Changing an antibody Fv against an ExbD/TolR family protein

The target is an ExbD/TolR family protein from Ferrovum: TGVASKMPKSSTTTALEPPKVLVNVDDEGDITVEGQKLTAEALTVRLKAQGDPDKVVVTIAGEKTTSLQSMMKVMDACRQAGIAQIGLAAHATEEAH

The starting Fv, with its heavy chain (HC) and light chain (LC) each numbered sequentially: VH: QVQLQQSGAELARPGASVKLSCKASGYTFTNSFINWVKQRTGQGLEWIGEITPILGTTYYNEKFKGKATLTADKSSSTAYMQLSSLTSEDSAVYFCTRLDYDFELPSFAIDYWGQGTLVTVSA VL: QAVVTQESALTTSPGETVTLTCRSSTGAVGGRHYANWVQEKPDHLFTGLIGGTSNRIPGVPARFSGSLIGDKAALTITGAQTEDEAIYFCALQSGFRSVFGGGTKLTVL

In silico complex, binder last:
């Protein structure tokens, strides 16, 4: 309810920019990057391996029903890796083009 | 009207511990972060640490590891800081602040501050 | 450990434009740091002004703006007012770490 209620609906602008790292979070809180399932700790390690944290942009792609706790876990992992540029990707609605 | 209401002044002896509180209202407590800051009389600000209320995770300035312990109670929307093994160096005003993230900008901002809690440590 | 440096004091007059700066010992602001600006008025009244180096916090008067000037963060007050007399702190953030500068006392005469 918290972070999810703050998320912009249906914007595709962030989805049009090539993200440095796209992090998917499903309704069960499972985190995947490039199809690989990761713990939050493994995500932090992956992000630190990207090099200069100032140049890494993370985009979090959640579902409408993804929990606040799951989204905050990803934000926390990004912040542990030194990432301050964290965006949200809007998921396509059922009417997506 | 976001507010951070802090507990009252503390007078303590060296070696004691105190626990300060910071009650949040006017926003969803679990949507943001709480930071703690120390200000000694006539001096600048020192960042103590941060807690993520929904997760319970904490991060500390190395200077304050072992000195400060941060906790949060989601049900009462209250953050706490315990200061242990008090010395005269711990006499200061302590603030809680909200760090919020705006996905539209995007950026983090230190936007709201509590009124401060004076801690006085004297023999 | 990073050191954040600000002017210790500045004096301006009502209606003038004044710029306060904030420098990190560990490199350029904006490369690894994001600046927050905070105002302290008497009796420990702290108010957030700027987050993310340039983003004005809602409710803050438009005369306050944040920017980068070279390697430094800057707070500019365009058309200073007597009520702007205060101490201004910058806080540089990288990840979870925050480091506060020593503060700039602004006098408006």

Every structure and every effect on binding here is a computer prediction, not a measurement.

We begin with LC Tyr34Val, in CDR-L1, and it scores below the starting design. The tyrosine rests against target Ala84 and hydrogen-bonds to target Gln85, while valine only grazes Ala84. HC Tyr101 also loses its packing on target Met75 and Ile86. Valine is probably too short here, and the starting design remains our template, the best design so far.

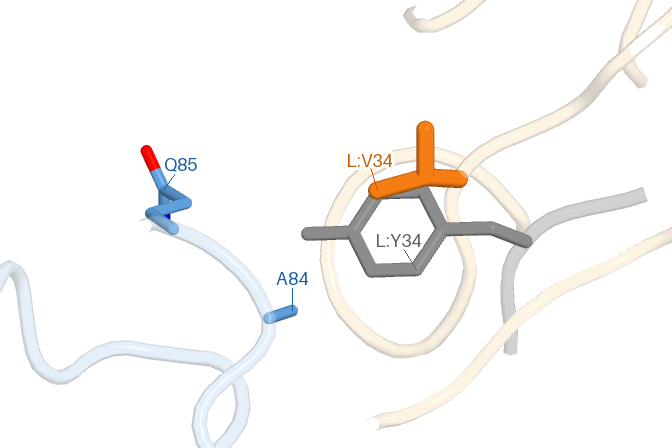
LC Tyr34Val, with the old side chain in gray, the new one in orange, and target Ala84 and Gln85 in blue. Dashes in these pictures mark polar contacts in a single prediction; only those that persist from model to model count as bonds in the text.

Next we combine HC Phe103His, LC Tyr34Thr and LC Gly95Asp, and predicted affinity falls sharply. In the template, HC Phe103 in CDR-H3 covers target Met75 and Leu88, and the backbone of LC Gly95 in CDR-L3 hydrogen-bonds to target Arg79. The variant cannot be placed reliably. Making the surface more polar may be costly, but we cannot blame any one change.

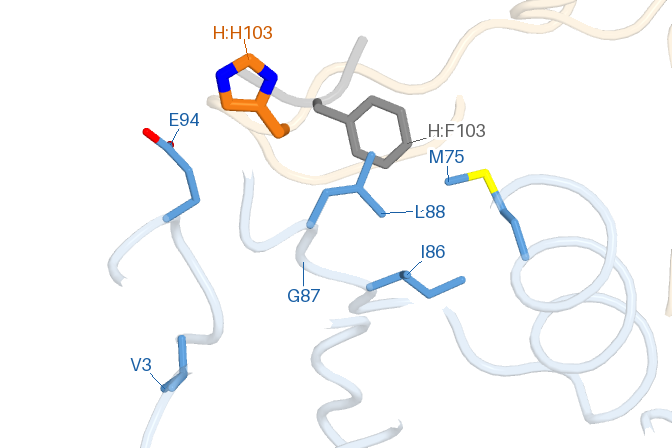
HC Phe103His, with target residues including Met75, Ile86, Gly87 and Leu88.

Now take HC Tyr59Arg, in CDR-H2, where the predicted effect is positive. Tyrosine hydrogen-bonds to target Asp76 and Gln80. Arginine instead forms a salt bridge with Asp76, which seems to outweigh its closeness to the like charge of target Arg79. Nearby, HC Thr52 gains its own hydrogen bond to that aspartate. This design becomes the template.

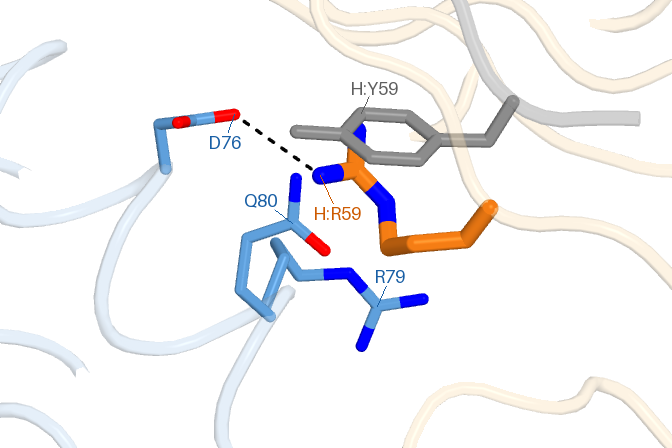
HC Tyr59Arg beside target Asp76, Arg79 and Gln80.

HC Ser32Ile, Phe33Asp and Phe108Trp together give a much poorer predicted binder. In CDR-H1, Ser32 hardly reaches the target, but Phe33 lies against target Met72, Met75 and Arg79. In CDR-H3, Phe108 spans target Met75, Arg79, Ala84 and Ile86. No dependable pose emerges afterward. A charge among methionines or an oversized ring could each be responsible, and we keep none of these changes.

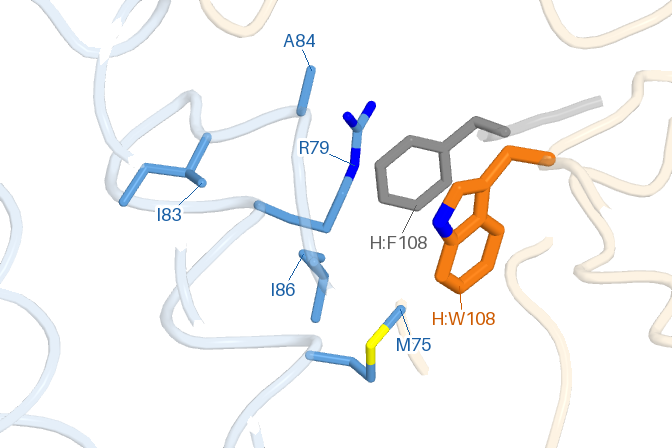
HC Phe108Trp laid onto the earlier design's pose, near target Met75, Arg79, Ala84 and Ile86.

With HC Thr52Ile, in CDR-H2, the design scores far below the template. Threonine touches target Asp76 and hydrogen-bonds to it, and isoleucine has no hydroxyl to offer. Losing that bond may matter in this template, although without a trustworthy pose we cannot see what isoleucine does.

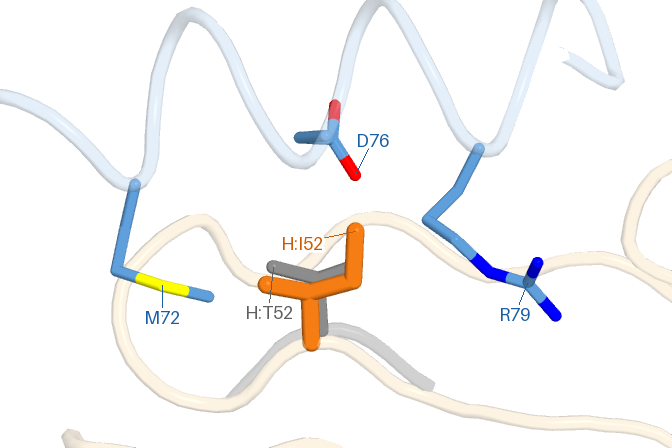
HC Thr52Ile laid onto the earlier design's pose, with target Met72, Asp76 and Arg79.

The next step combines HC Asn31Leu, HC Thr52Ile and LC Gly31Leu, and predicted affinity rises. HC Leu31, in CDR-H1, sits against target Leu68 as asparagine does, and HC Ile52 touches target Asp76 without the hydrogen bond. In CDR-L1, where glycine has no steady contact, LC Leu31 meets target Asp54 and Ala84 and bonds to Asp54 through its backbone.

So the isoleucine that is so costly alone is accommodated in company. The new LC contacts may compensate, but the two leucines' effects are not separated. All three changes enter the template.

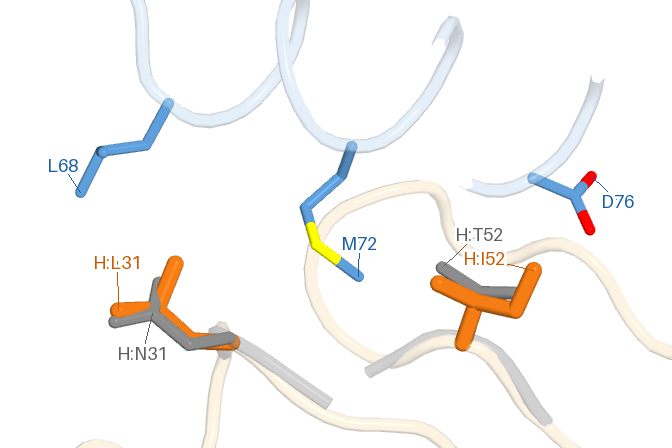
HC Thr52Ile and Asn31Leu near target Leu68, Met72 and Asp76, with the old binder laid onto the new pose.

For HC Phe33Arg, the predicted effect is strongly negative. The phenyl ring lies across target Met72, Asp76 and Arg79, and the arginine variant finds no convincing pose. Although a salt bridge to the aspartate looks possible, this stretch of helix apparently prefers a flat, nonpolar partner to another positive charge beside its own arginine.

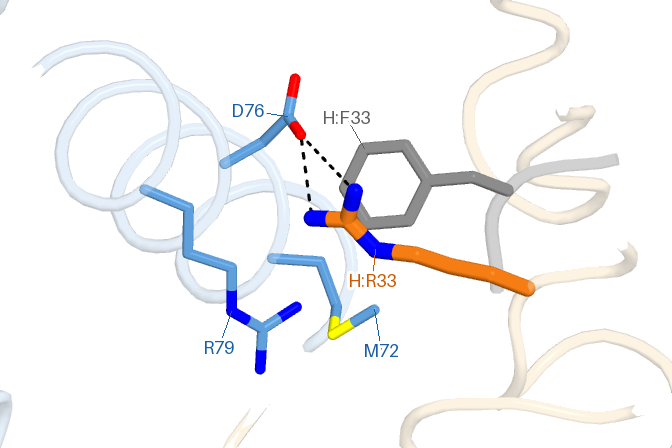
HC Phe33Arg with target Met72, Asp76 and Arg79.

LC Phe96Tyr, in CDR-L3, leaves predicted affinity about level. Phenylalanine leans on target Gln80, while tyrosine only brushes target Arg79 and Gln80. The added hydroxyl seems to find no useful partner, and the template keeps phenylalanine.

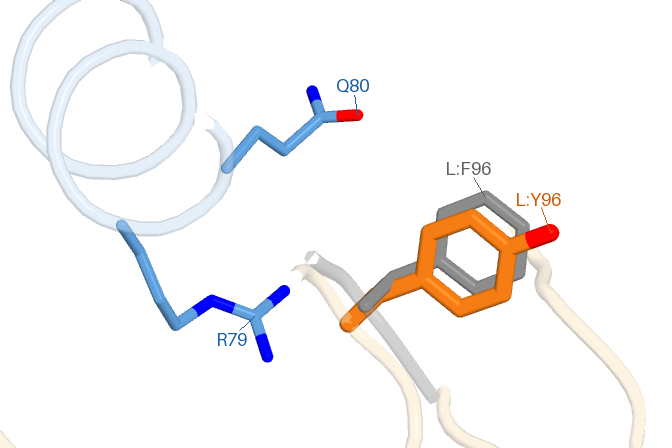
LC Phe96Tyr beside target Arg79 and Gln80.

Then come HC Phe103Leu, LC Arg32Tyr and LC Tyr34Ser, and the design scores far below the template. HC Phe103 covers target Met75 and the strand from Ile86 to Leu88, whereas leucine reaches only Leu88. LC Arg32, in CDR-L1, forms salt bridges with target Asp52 and Asp54, whereas tyrosine merely touches Asp54. LC Ser34 loses the tyrosine's hold around target Ile83, and the pose shifts. Several anchors weaken together, so the cost may be shared.

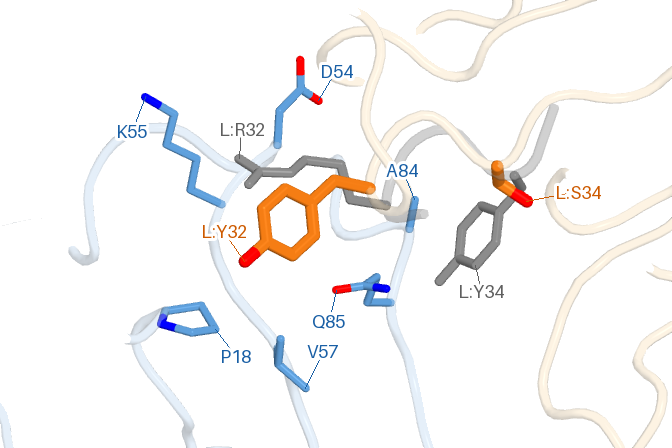
LC Arg32Tyr and Tyr34Ser near target Asp54, Ala84 and Gln85, with the old binder laid onto the new pose.

With HC Leu31Ser, HC Leu99Tyr and LC Gly95Asn, the predicted effect is roughly neutral. HC Ser31 still touches target Leu68. HC position 99, in CDR-H3, skims target Arg79 with either side chain, and LC Asn95 gives up only faint contacts with target Arg79 and Gln80. These positions look peripheral, unless their effects cancel, and the template stands.

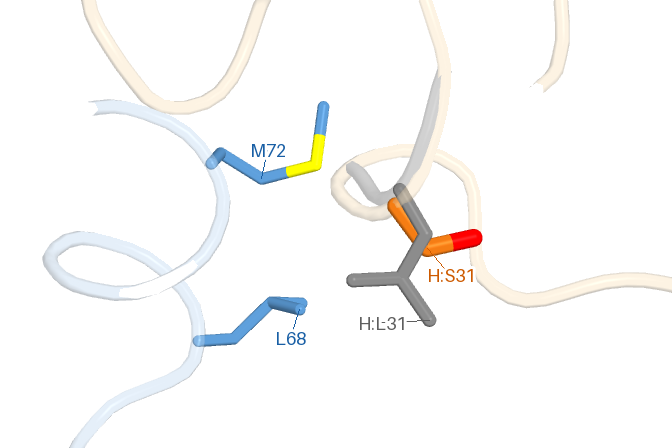
HC Leu31Ser with target Leu68 and Met72.

HC Tyr101Asp, in CDR-H3, makes a poorer predicted binder. Tyrosine nestles against target Met75 and Ile86 and hydrogen-bonds to the Ile86 backbone. Aspartate manages only a slight touch on target Met72, and HC Phe103 loses target Ile86 and Gly87. A short, charged side chain probably suits this nonpolar patch badly.

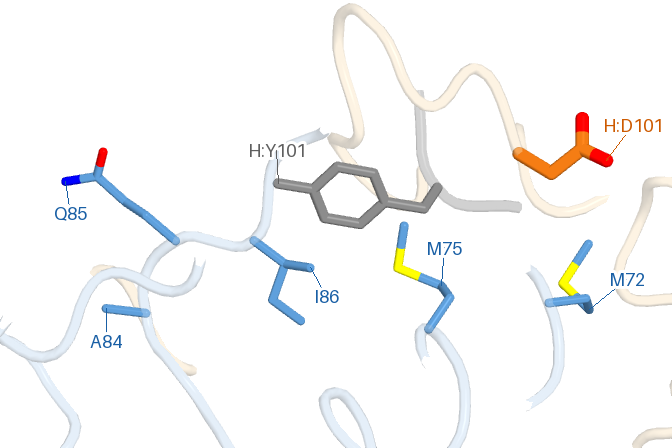
HC Tyr101Asp among target Met72, Met75, Ala84, Gln85 and Ile86.

Now HC Arg59Tyr restores the starting residue, and it scores above the template. The salt bridge to target Asp76 gives way to hydrogen bonds and packing with target Asp76 and Gln80. Like charges also stop meeting, both between HC Arg59 and target Arg79 and between HC Glu50 and target Asp76. Notice that the preference has reversed, perhaps because arginine works well beside HC Thr52 and less well beside Ile52. We carry tyrosine forward.

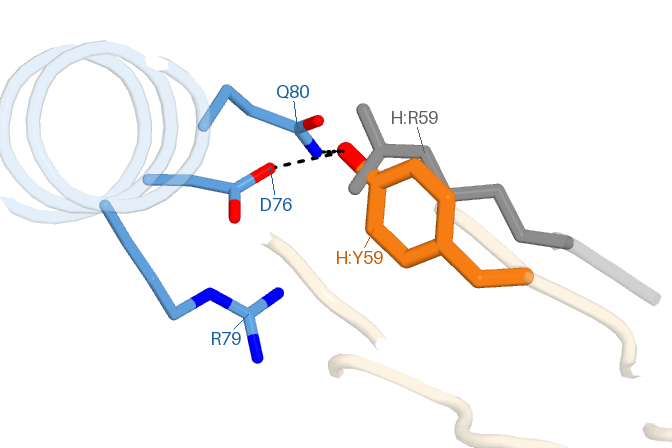
HC Arg59Tyr beside target Asp76, Arg79 and Gln80.

HC Ile54Leu, in CDR-H2, scores about even with this template. Both isomers cover target Leu68, Gln69 and Met72, so the exact branching seems unimportant. HC Leu55 picks up target Met72 without evident benefit, and isoleucine stays.

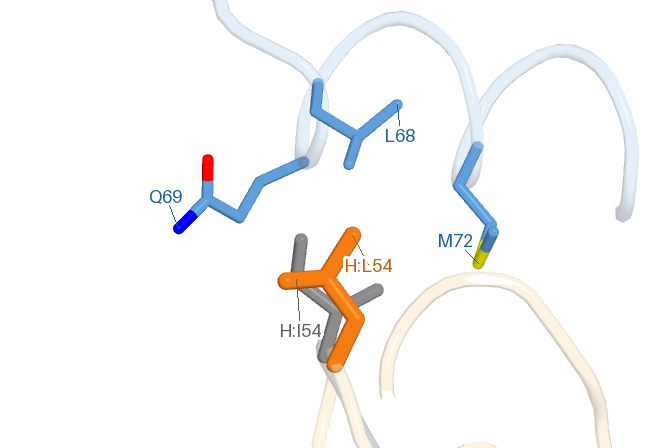
HC Ile54Leu with target Leu68, Gln69 and Met72.

With HC Tyr59His, predicted affinity falls. Histidine still touches target Asp76 and Gln80, but hydrogen-bonds only to Asp76, perhaps because its reach is shorter. Farther away, HC Phe103 loses target Ile86 and LC Leu31 loses its backbone bond to target Asp54, so the cost may not be purely local.

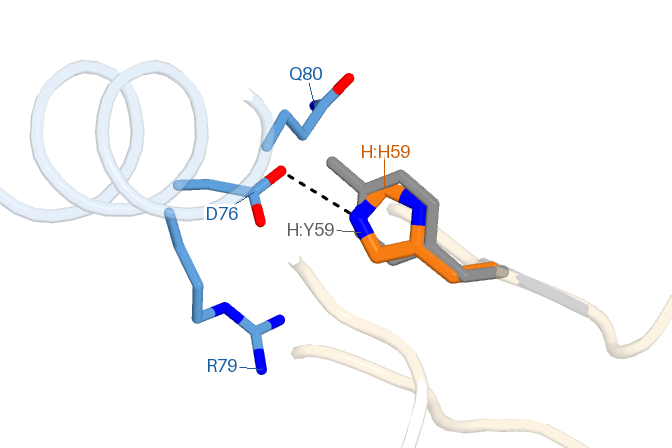
HC Tyr59His near target Asp76, Arg79 and Gln80, with the old binder laid onto the new pose.

LC Tyr34His gives a comparable predicted binder. Tyrosine's hydrogen bonds to the backbone of target Ile83 and Ala84 disappear, but histidine still rests on Ala84. Set beside the earlier valine, this suggests that a ring reaching the loop matters more than those bonds. The template retains tyrosine.

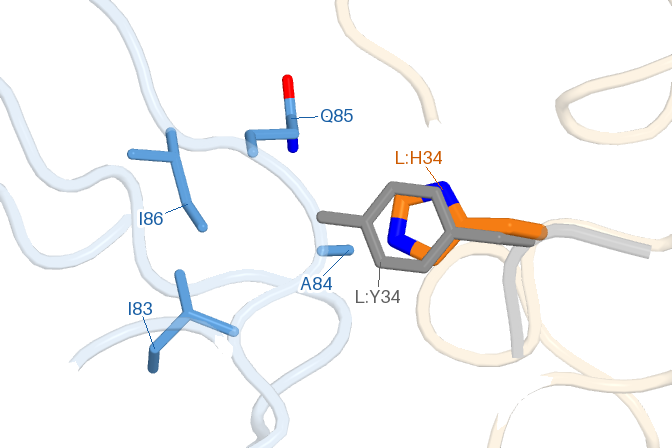
LC Tyr34His alongside target Ile83, Ala84, Gln85 and Ile86.

After HC Tyr101Thr, predicted affinity is essentially unchanged. Threonine keeps target Met75 but loses Ile86, and the pose shifts. HC Phe103 gives up much of its packing, while HC Glu104 gains a backbone-to-backbone hydrogen bond with target Leu88 and HC Leu105 meets target Gln85. Those gains may offset the losses, a trade we do not see with aspartate. The change is not kept.

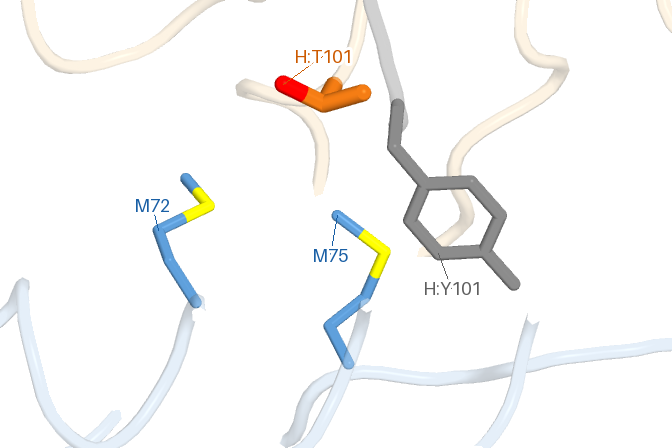
HC Tyr101Thr near target Met72 and Met75, with the old binder laid onto the new pose.

Combine HC Tyr59Thr, LC Leu31Tyr and LC Arg32Tyr, and the predicted effect is heavily negative. HC Thr59 bonds to target Arg79 instead of Asp76 and Gln80. Both LC positions leave target Asp54, sacrificing the salt bridge, and the new tyrosines settle on the target strand around Gly87. In this shifted pose, HC Ile54 loses target Leu68 and Met72. The new contacts apparently cannot replace the old ones.

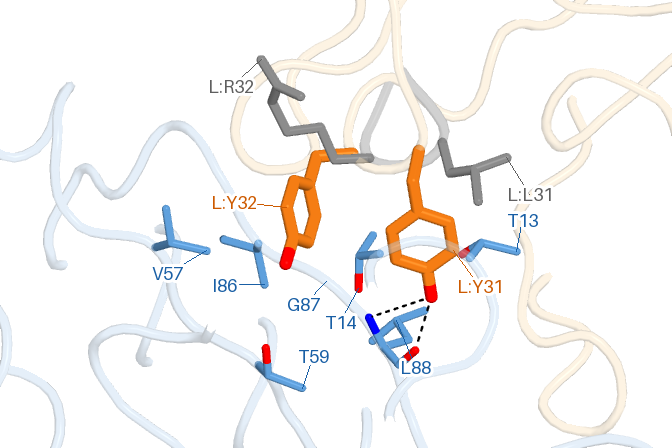
LC Arg32Tyr and Leu31Tyr near target Val57, Ile86, Gly87 and Leu88, with the old binder laid onto the new pose.

HC Leu31Phe, LC Arg32Lys and LC Tyr34Phe together score below the template. HC Phe31 extends from target Leu68 to Met72 and His97. LC Lys32 keeps the backbone bond to target Asp54 but not the salt bridge, and LC Phe34 lies along target Gly82 to Ala84 without hydrogen bonds. Since histidine sheds those same bonds harmlessly, the missing salt bridge is a plausible cause, though this step does not isolate it.

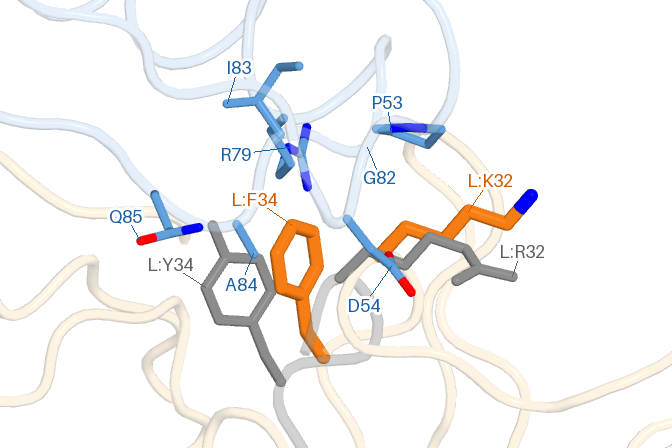
LC Arg32Lys and Tyr34Phe with target residues including Pro53, Asp54, Gly82, Ile83 and Ala84.

The best design overall is therefore the template we reach on restoring HC Tyr59. It differs from the start by HC Asn31Leu, HC Thr52Ile and LC Gly31Leu, and it is a far better predicted binder, with a confidently modelled interface.

Here is its sequence: VH: QVQLQQSGAELARPGASVKLSCKASGYTFTLSFINWVKQRTGQGLEWIGEIIPILGTTYYNEKFKGKATLTADKSSSTAYMQLSSLTSEDSAVYFCTRLDYDFELPSFAIDYWGQGTLVTVSA VL: QAVVTQESALTTSPGETVTLTCRSSTGAVGLRHYANWVQEKPDHLFTGLIGGTSNRIPGVPARFSGSLIGDKAALTITGAQTEDEAIYFCALQSGFRSVFGGGTKLTVL

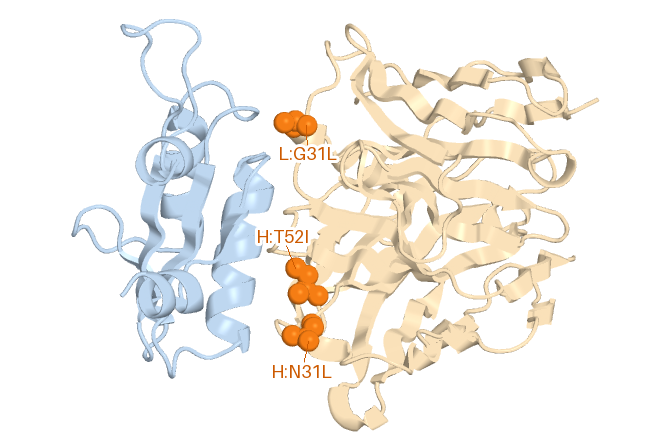
The whole final complex, with the target in pale blue, the binder in pale orange, and side chains that differ from the start as orange spheres.

So what does this target want? The predictions favor nonpolar cover over its helix and neighboring strand. That means aromatic rings at HC 33, 103 and 108 around target Met75, and isoleucine or leucine at HC 54 against target Leu68 and Met72. At HC 101, tyrosine reaches the backbone of target Ile86, although threonine does about as well in a shifted pose.

For the polar part of the helix, the favored design pairs HC Glu50, which no step changes, with target Arg79, and uses HC Tyr59 to bridge target Asp76 and Gln80. For the target's loops, the predictions favor LC Arg32 and the backbone of LC Leu31 at target Asp54, and a ring such as tyrosine or histidine at LC 34 against target Ala84.

They disfavor the charged residues tried at HC 33 and 101, small side chains at LC 34, and combinations that give up the salt bridge to target Asp54. At HC 52 and 59, the preference depends on the rest of the binder: Ile52 is favored only in the company of the two new leucines, and with those three in place, tyrosine is the preferred residue at 59.